Residue replacements in a minibinder against a DUF2171 domain-containing protein

The target was a DUF2171 domain-containing protein, or possibly a single domain of it.

Target sequence: MVDVSQIKEHAEVIGADGVHVGTVDHVDGDRIKLTKTDSPSTEDGQGQKHHYLPIGLIAEIEGDTVRLSATGQNAVDLFEEAG

The binder was a minibinder of 78 residues that faced the target with its first two helices.

Starting sequence: SSSSDIEKLRRYFKNFITFMTKIAEKLRRKGPPKKAAAILRDIYEGFKQHFQNKISDGVAEEFDAKVAEIEEVIKSVE

Structure prediction before any mutation:
């Protein structure tokens, strides 16, 4: 039901629990590429990378917000790193 | 809900099952089965919360089989 054309550049990505996950850079195939500068600030503060989330994780698109099916923490555990 | 809404729900379930299968394979390679299952269940619970209000009583039986497929994917990593 999610239409990738509805995903706006710079949309906020939040988990099901409302926790901020990242910011959309653009859609890349069947994945959402997140900006480097707004990636979760875990232990990866050096050598920043774009993270990807699979489009299947998206539960809803609410205007400028992309809400995921998983909590923010579990979504981070599913990140795919660029490169 | 309209027939257009039902088709959207069918696509959501199909895409979600494909997604869960791919994630299950990734998680199966990465680590302990209990953590993999917990992550898959969290994803599924979030999916359910967004669809429970959209599934009418008259359509629920069709989606019971899809729910069973999702449960089998989760069991595959337990």
């Amino acid at each position: 039901m999610v239409d990738v054309s509805q995903i706006k550049e710079h949309a906020e990505v939040i988990g099901a629990d409302g926790v901020h996950v990242g910011t959309v850079d653009h859609v890349d195939g069947d994945r959402i590429k997140l900006t480097k500068t707004d990636s979760p600030s875990t232990e990866d503060g050096q050598g920043q990378k774009h993270h990807y989330l699979p489009i299947g994780l998206i539960a809803e698109i609410e205007g400028d917000t992309v809400r995921l099916s998983a909590t923010g923490q579990n979504a981070v555990d599913l990140f795919e790193e660029a490169g | 809900s309209s027939s257009s809404d039902i088709e959207k729900l069918r696509r959501y379930f199909k895409n979600f099952i494909t997604f869960m299968t791919k994630i299950a394979e990734k998680l199966r390679r990465k680590g302990p089965p209990k953590k993999a299952a917990a992550i898959l269940r969290d994803i599924y619970e979030g999916f359910k919360q967004h669809f429970q209000n959209k599934i009418s009583d008259g359509v629920a039986e069709e989606f019971d089989a899809k729910v069973a497929e999702i449960e089998e994917v989760i069991k595959s990593v337990e």

The site took in the target's N-terminal Met1 and Val2, the stretch from Pro54 to Glu60, Arg67 on a strand, the loop from Ser69 to Thr71, and a helix bearing Asn74 and Leu78. It offered both nonpolar side chains and backbone groups available for hydrogen bonding. All structures and outcomes here were computed, with no affinity measurements behind them.

In helix 1 of the starting binder, Tyr12 lay against target Met1 and Val2, Phe19 covered target Pro54, Gly56 and Leu57, and Ile23 and Leu27 met target Leu78. Helix 2 contributed Ile39, Asp42, Ile43, Gly46 and His50. Each mutant was made from, and compared with, the baseline, meaning the best design up to that point.

1. Following K26R+I43H, the binder was predicted to bind the target far more weakly. Binder Ile43, in helix 2, had rested on target Leu57, while Lys26 in helix 1 had only grazed target Leu78 and Glu80. The mutant could not be placed reliably, so its contacts were unknown. A polar ring may have fitted poorly where the aliphatic side chain had been, but the two replacements were not separated. The starting design remained the baseline.

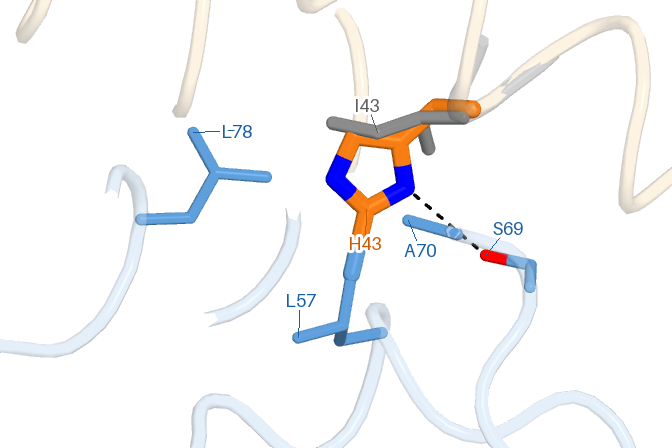
I43H near target Leu57, Ser69, Ala70 and Leu78, with the old side chain in gray, the new one in orange and target residues in blue. Dashes in these pictures mark polar contacts in a single prediction; the description keeps to bonds found in a majority of the models.

2. Carrying F19L+I43Y, the binder was expected to be weaker than the baseline. Leucine offered less surface than binder Phe19 had spread over target Pro54, Gly56 and Leu57, and tyrosine added bulk at the position facing target Leu57. Either could have spoiled the fit, and no dependable pose emerged to show which. Neither was kept.

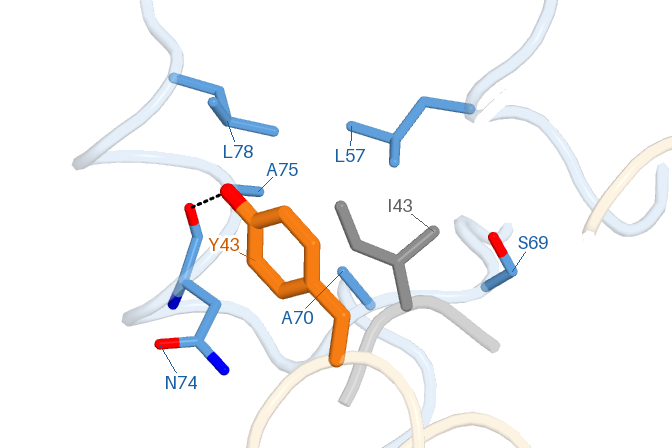
I43Y among target Leu57, Ser69, Ala70, Asn74 and Leu78.

3. K8W+G46S versus the baseline: weaker, as modelled. Binder Gly46, in helix 2, had formed a backbone-to-backbone hydrogen bond with target Ser69, whereas Lys8 in helix 1 had no lasting contact. The mutant's position on the target was uncertain, leaving the loss unexplained. The pair was dropped without establishing whether glycine itself mattered.

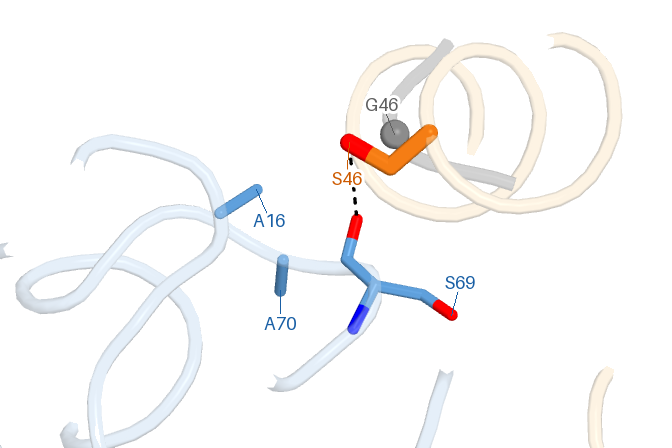
G46S beside target Ala16, Ser69 and Ala70.

4. Following I43H+H50L, computed binding was weaker. Binder His50, in helix 2, had leaned on target Ala59 and Arg67 and hydrogen-bonded to Glu60, a bond that a leucine side chain cannot make. No trustworthy complex was obtained. Histidine at binder position 43 had now appeared in two losing mutants, which cast suspicion on it, and the baseline stood.

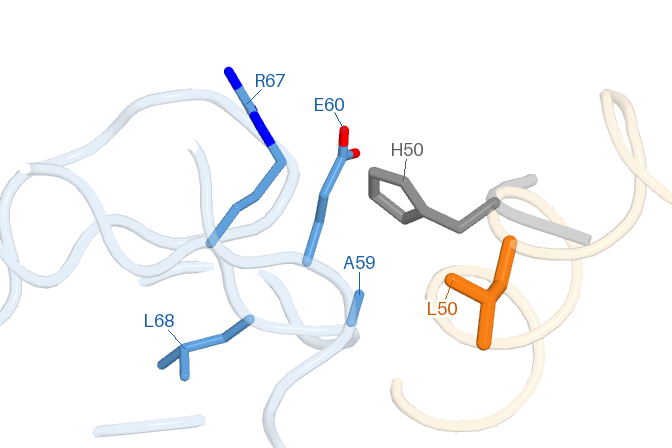
H50L, with the mutant laid onto the earlier design's pose, near target Ala59, Glu60 and Arg67.

5. Carrying S2P+I43T, the binder was predicted to be stronger than the baseline. Where binder Ile43 had met target Leu57, Thr43 sat against target Ser69 and Ala70. Binder Phe19 also reached target Leu78, while binder Asp42 lost its packing against target Asn74. Position 2, at the start of helix 1, made no steady contact as either serine or proline. Threonine therefore seemed the likelier contributor, perhaps because a small, partly polar side chain suited the target loop. Both replacements were carried forward.

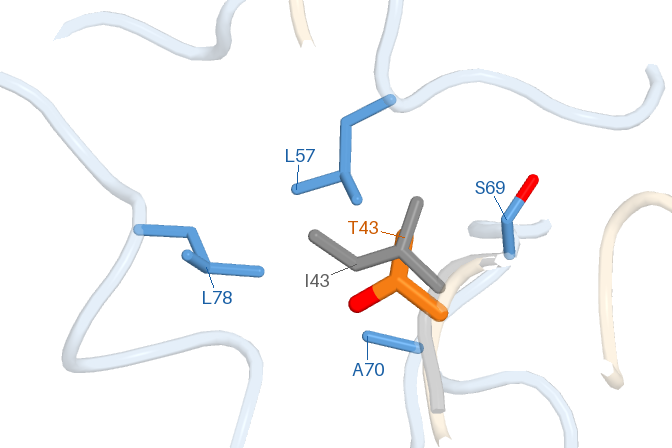
I43T with target Leu57, Ser69, Ala70 and Leu78.

6. K35M+F47Y versus the new baseline: far weaker in the prediction. Binder Lys35, in a loop, had only brushed target Asp77, and Phe47 in helix 2 had scarcely reached target Ser69. Such slight contacts did not explain the loss, and the mutant had no well-defined pose. The added hydroxyl might have disturbed the binder's own packing. The baseline was unchanged.

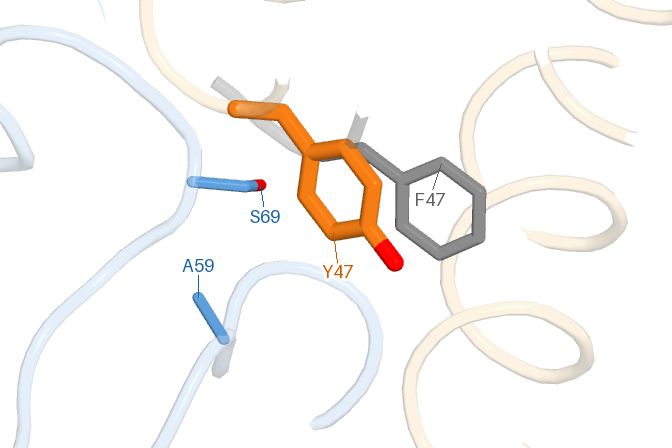
F47Y near target Ala59 and Ser69.

7. Following N15H+F47L, the binder was modelled as binding far more weakly. Binder Asn15, in helix 1, had lightly touched target Met1 and Gly56, and Phe47 had been at the fringe of target Ser69. New contacts could not be assigned. A second large loss involving Phe47 suggested a structural role for that ring, although His15 could equally have been responsible. Both replacements were discarded.

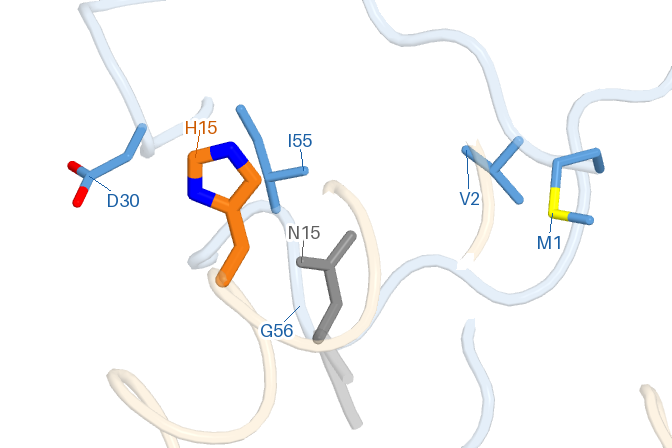
N15H among target Met1, Val2, Asp30, Ile55 and Gly56.

8. Carrying F16Y+K26E, the binder was expected to be far weaker than the baseline. These helix 1 residues had been marginal at the interface, Phe16 next to target Gly56 and Lys26 next to target Phe79. Burying a hydroxyl or reversing a charge near the target's acidic C-terminal end could each have been costly, but without a credible pose both ideas remained conjecture. The mutant was set aside.

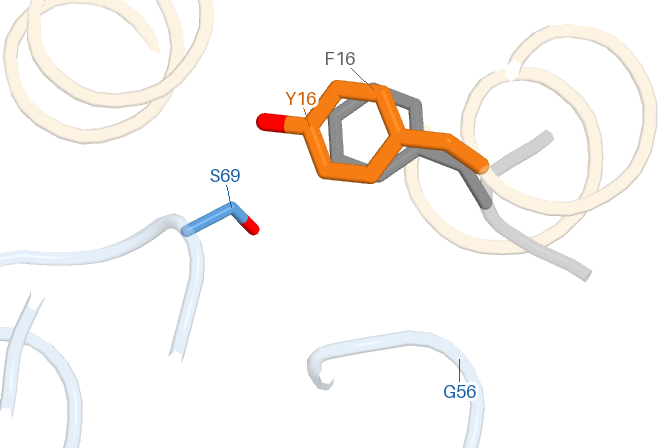
F16Y beside target Gly56 and Ser69.

9. L27F+I39Y versus the baseline: far weaker, by computation. Binder Ile39, in helix 2, had fitted against target Asn74 and Leu78, while Leu27 in helix 1 by now only skimmed Leu78. The mutant found no convincing placement. Two larger aromatic side chains directed at the same target helix may have crowded it, and the baseline was retained.

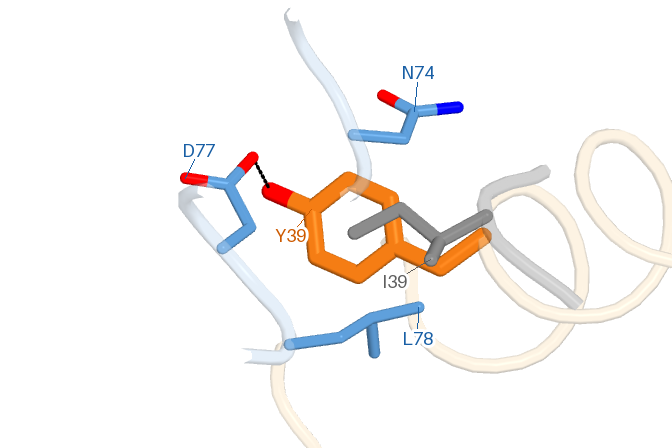
I39Y facing target Asn74, Asp77 and Leu78.

10. Following Y12D+G46N, predicted binding was stronger. In the baseline, binder Tyr12 had hydrogen-bonded to the backbone of target Ala59, and Gly46 had made only faint contact with target Ser69. Asp12 instead lay against target Met1 and Val2 and bonded to the Val2 backbone. Asn46 met target Ala16 and Ser69 and bonded to the Ser69 backbone. Binder Asp5 gained contact with target Met1, while binder Asp42 lost its packing and hydrogen bonds with target Thr71. The new contacts plausibly outweighed that loss, though neither replacement could be credited alone. This mutant became the baseline.

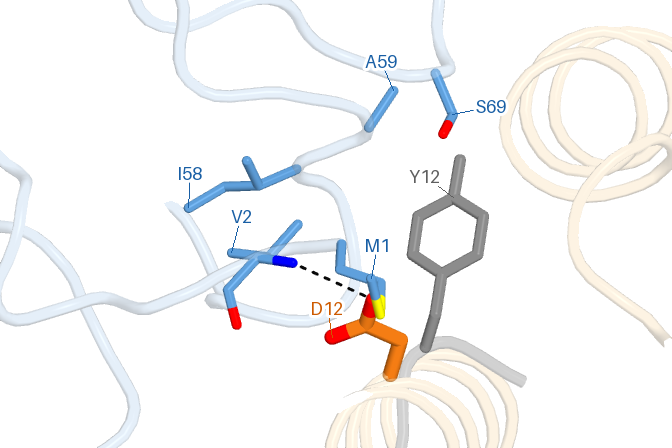
Y12D with target Met1, Val2, Ile58 and Ala59.

11. Carrying D12Q+L27F, the binder was computed to be stronger than the baseline. Binder Gln12 kept the contacts with target Val2 and added hydrogen bonds to the backbone of target Ile58 and Ala59. Glutamine is longer than aspartate and can donate as well as accept hydrogen bonds, which probably let it bridge these segments. Binder Asp42 gained a hydrogen bond to target Asn74. Phe27, like the leucine before it, hardly touched target Asp77 and Leu78, and its tolerance here pointed toward Tyr39 as the difficulty in mutant 9. Both replacements were kept.

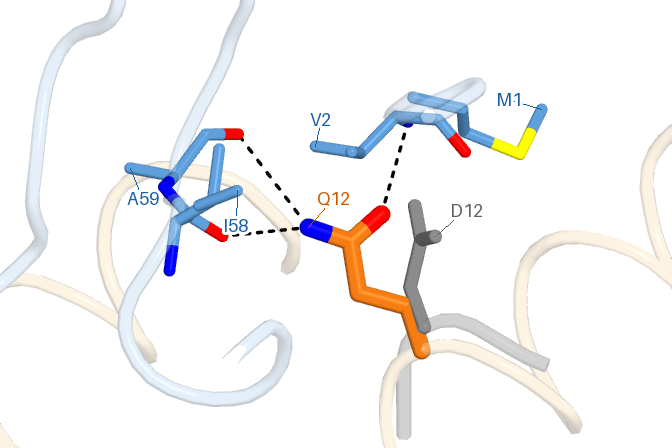
D12Q among target Met1, Val2, Ile58 and Ala59.

12. I23W+T43H versus the updated baseline: far weaker, as predicted. Binder Ile23 had rested on target Leu78, and Thr43 on target Ser69 and Ala70. Both replacements added bulk, and the binding mode was left unresolved. The result agreed with the earlier losses involving rings at position 43, although tryptophan may have contributed. Neither was carried forward.

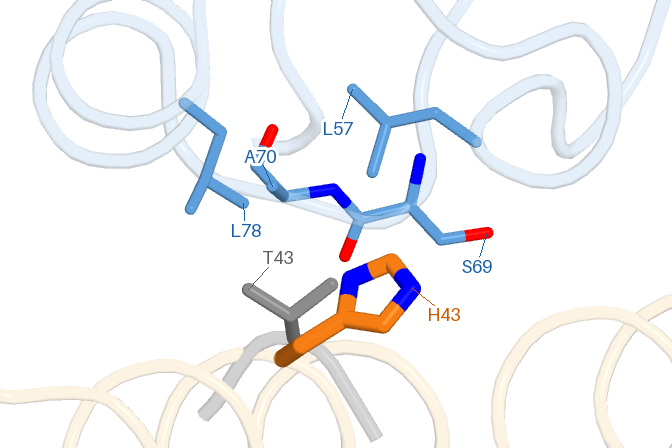
T43H near target Leu57, Ser69, Ala70 and Leu78.

13. Following L9T+F19R, the binder was expected to bind far more weakly. Binder Arg19 still met target Pro54 and Leu57 and formed a salt bridge with Glu80, but lacked the phenylalanine's contacts with Gly56 and Leu78. Thr9, in helix 1, gave up a slight contact with target Met1. Binder Gln12 also lost its hold on target Val2, and Asn15 its packing against target Ile55. The salt bridge apparently could not make up for looser packing along helix 1, so the baseline stayed.

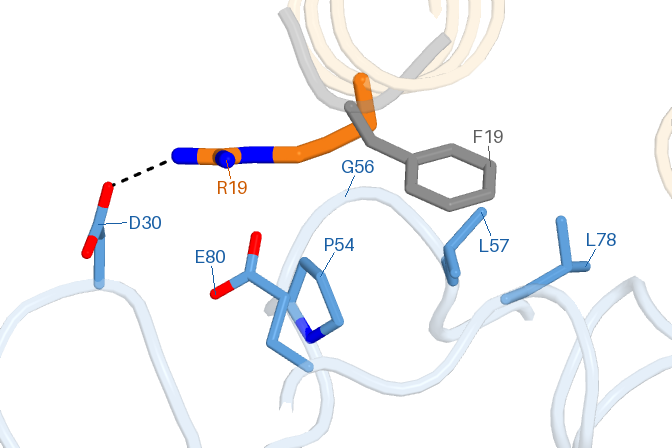
F19R with target Pro54, Gly56, Leu57, Leu78 and Glu80.

14. Carrying I23A+P33R, the binder was predicted to bind about as well as the baseline. Binder Ala23 barely reached target Leu78, where isoleucine had packed, and Arg33 in the loop lost proline's contact with target Asp77. The hydrogen bond from binder Gln12 to target Ile58 also disappeared. These contacts seemed dispensable, unless the replacements offset one another. The mutant was not adopted.

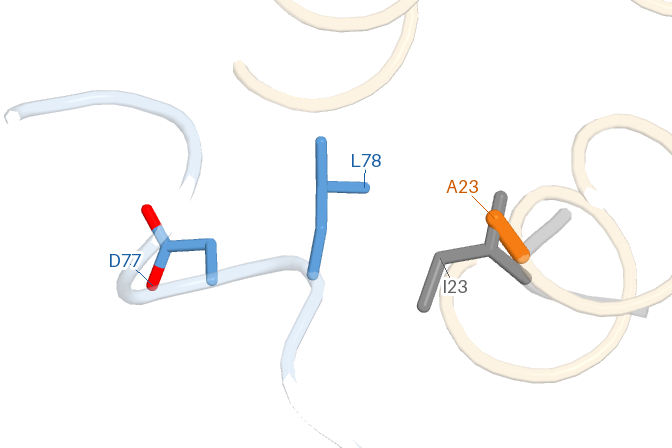
I23A beside target Asp77 and Leu78.

15. K8L+H50I versus the baseline: stronger, as modelled. Binder Lys8 had by now come to lie on target Met1, and Leu8 extended that contact to Asp3. Binder Ile50 kept the histidine's contact with target Ala59 but not with Glu60. Binder Lys54, in helix 2, gained a salt bridge to Glu60 and a hydrogen bond to the Ala59 backbone, and binder Leu9 closed onto target Met1. Gln12 lost its bonds to the backbone of target Val2 and Ile58. Better nonpolar cover of Met1 and the new charge pair may both have helped. The two replacements entered the baseline.

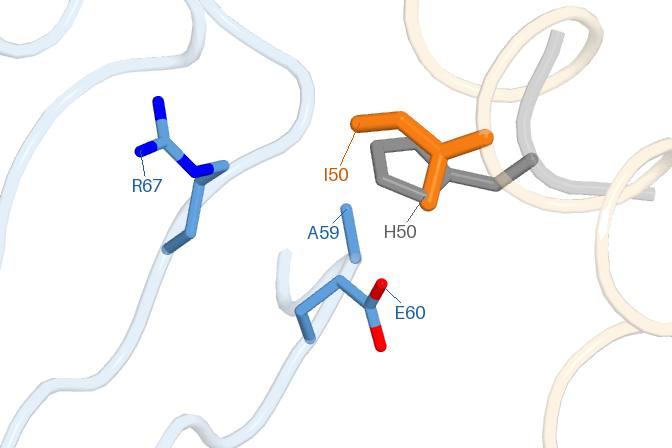
H50I facing target Ala59, Glu60 and Arg67.

16. Following Q12S+F19Q, computed binding was far weaker. Binder Ser12 hydrogen-bonded to the backbone of target Val2 but lost glutamine's packing there and its bond to Ala59. Binder Gln19 stayed on target Pro54, Gly56 and Leu57 without reaching Leu78. Binder Lys54 lost its bonds to target Ala59 and Glu60, and Leu8 left target Asp3. Shorter reach at position 12 and a polar amide on a nonpolar patch were both plausible causes. The baseline was kept.

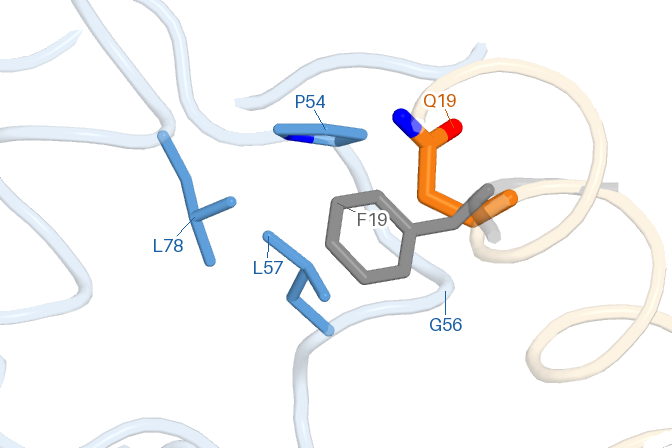
F19Q over target Pro54, Gly56, Leu57 and Leu78.

The best design overall was mutant 15, which was predicted to bind far more strongly than the start and differed from it by S2P+K8L+Y12Q+L27F+I43T+G46N+H50I.

Final sequence: SPSSDIELLRRQFKNFITFMTKIAEKFRRKGPPKKAAAILRDTYENFKQIFQNKISDGVAEEFDAKVAEIEEVIKSVE

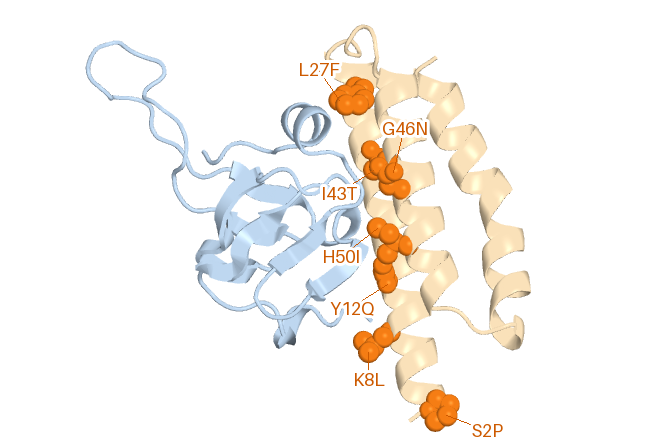
The whole final complex, with the target in pale blue, the binder in pale orange and side chains that differ from the start as orange spheres.

Because replacements always came in pairs, the preferences of single positions were inferences. On binder helix 1, the predictions favored phenylalanine at 19, spanning target Pro54, Gly56, Leu57 and Leu78. They also favored leucines at 8 and 9 around target Met1, and glutamine at 12, long enough to touch target Val2 while bonding to the Ala59 backbone. On helix 2, they favored isoleucine at 39 against the target helix, with Asp42 bonding to target Asn74, and a small threonine at 43 and a hydrogen-bonding asparagine at 46 along the target's Ser69 loop. Isoleucine at 50 over target Ala59 and lysine at 54 paired with target Glu60 completed that face.

The predictions argued against rings at binder position 43, tyrosine at 39, and leucine or polar residues at 19. They also suggested leaving binder Phe16 and Phe47 in place, even though neither made much contact with the target.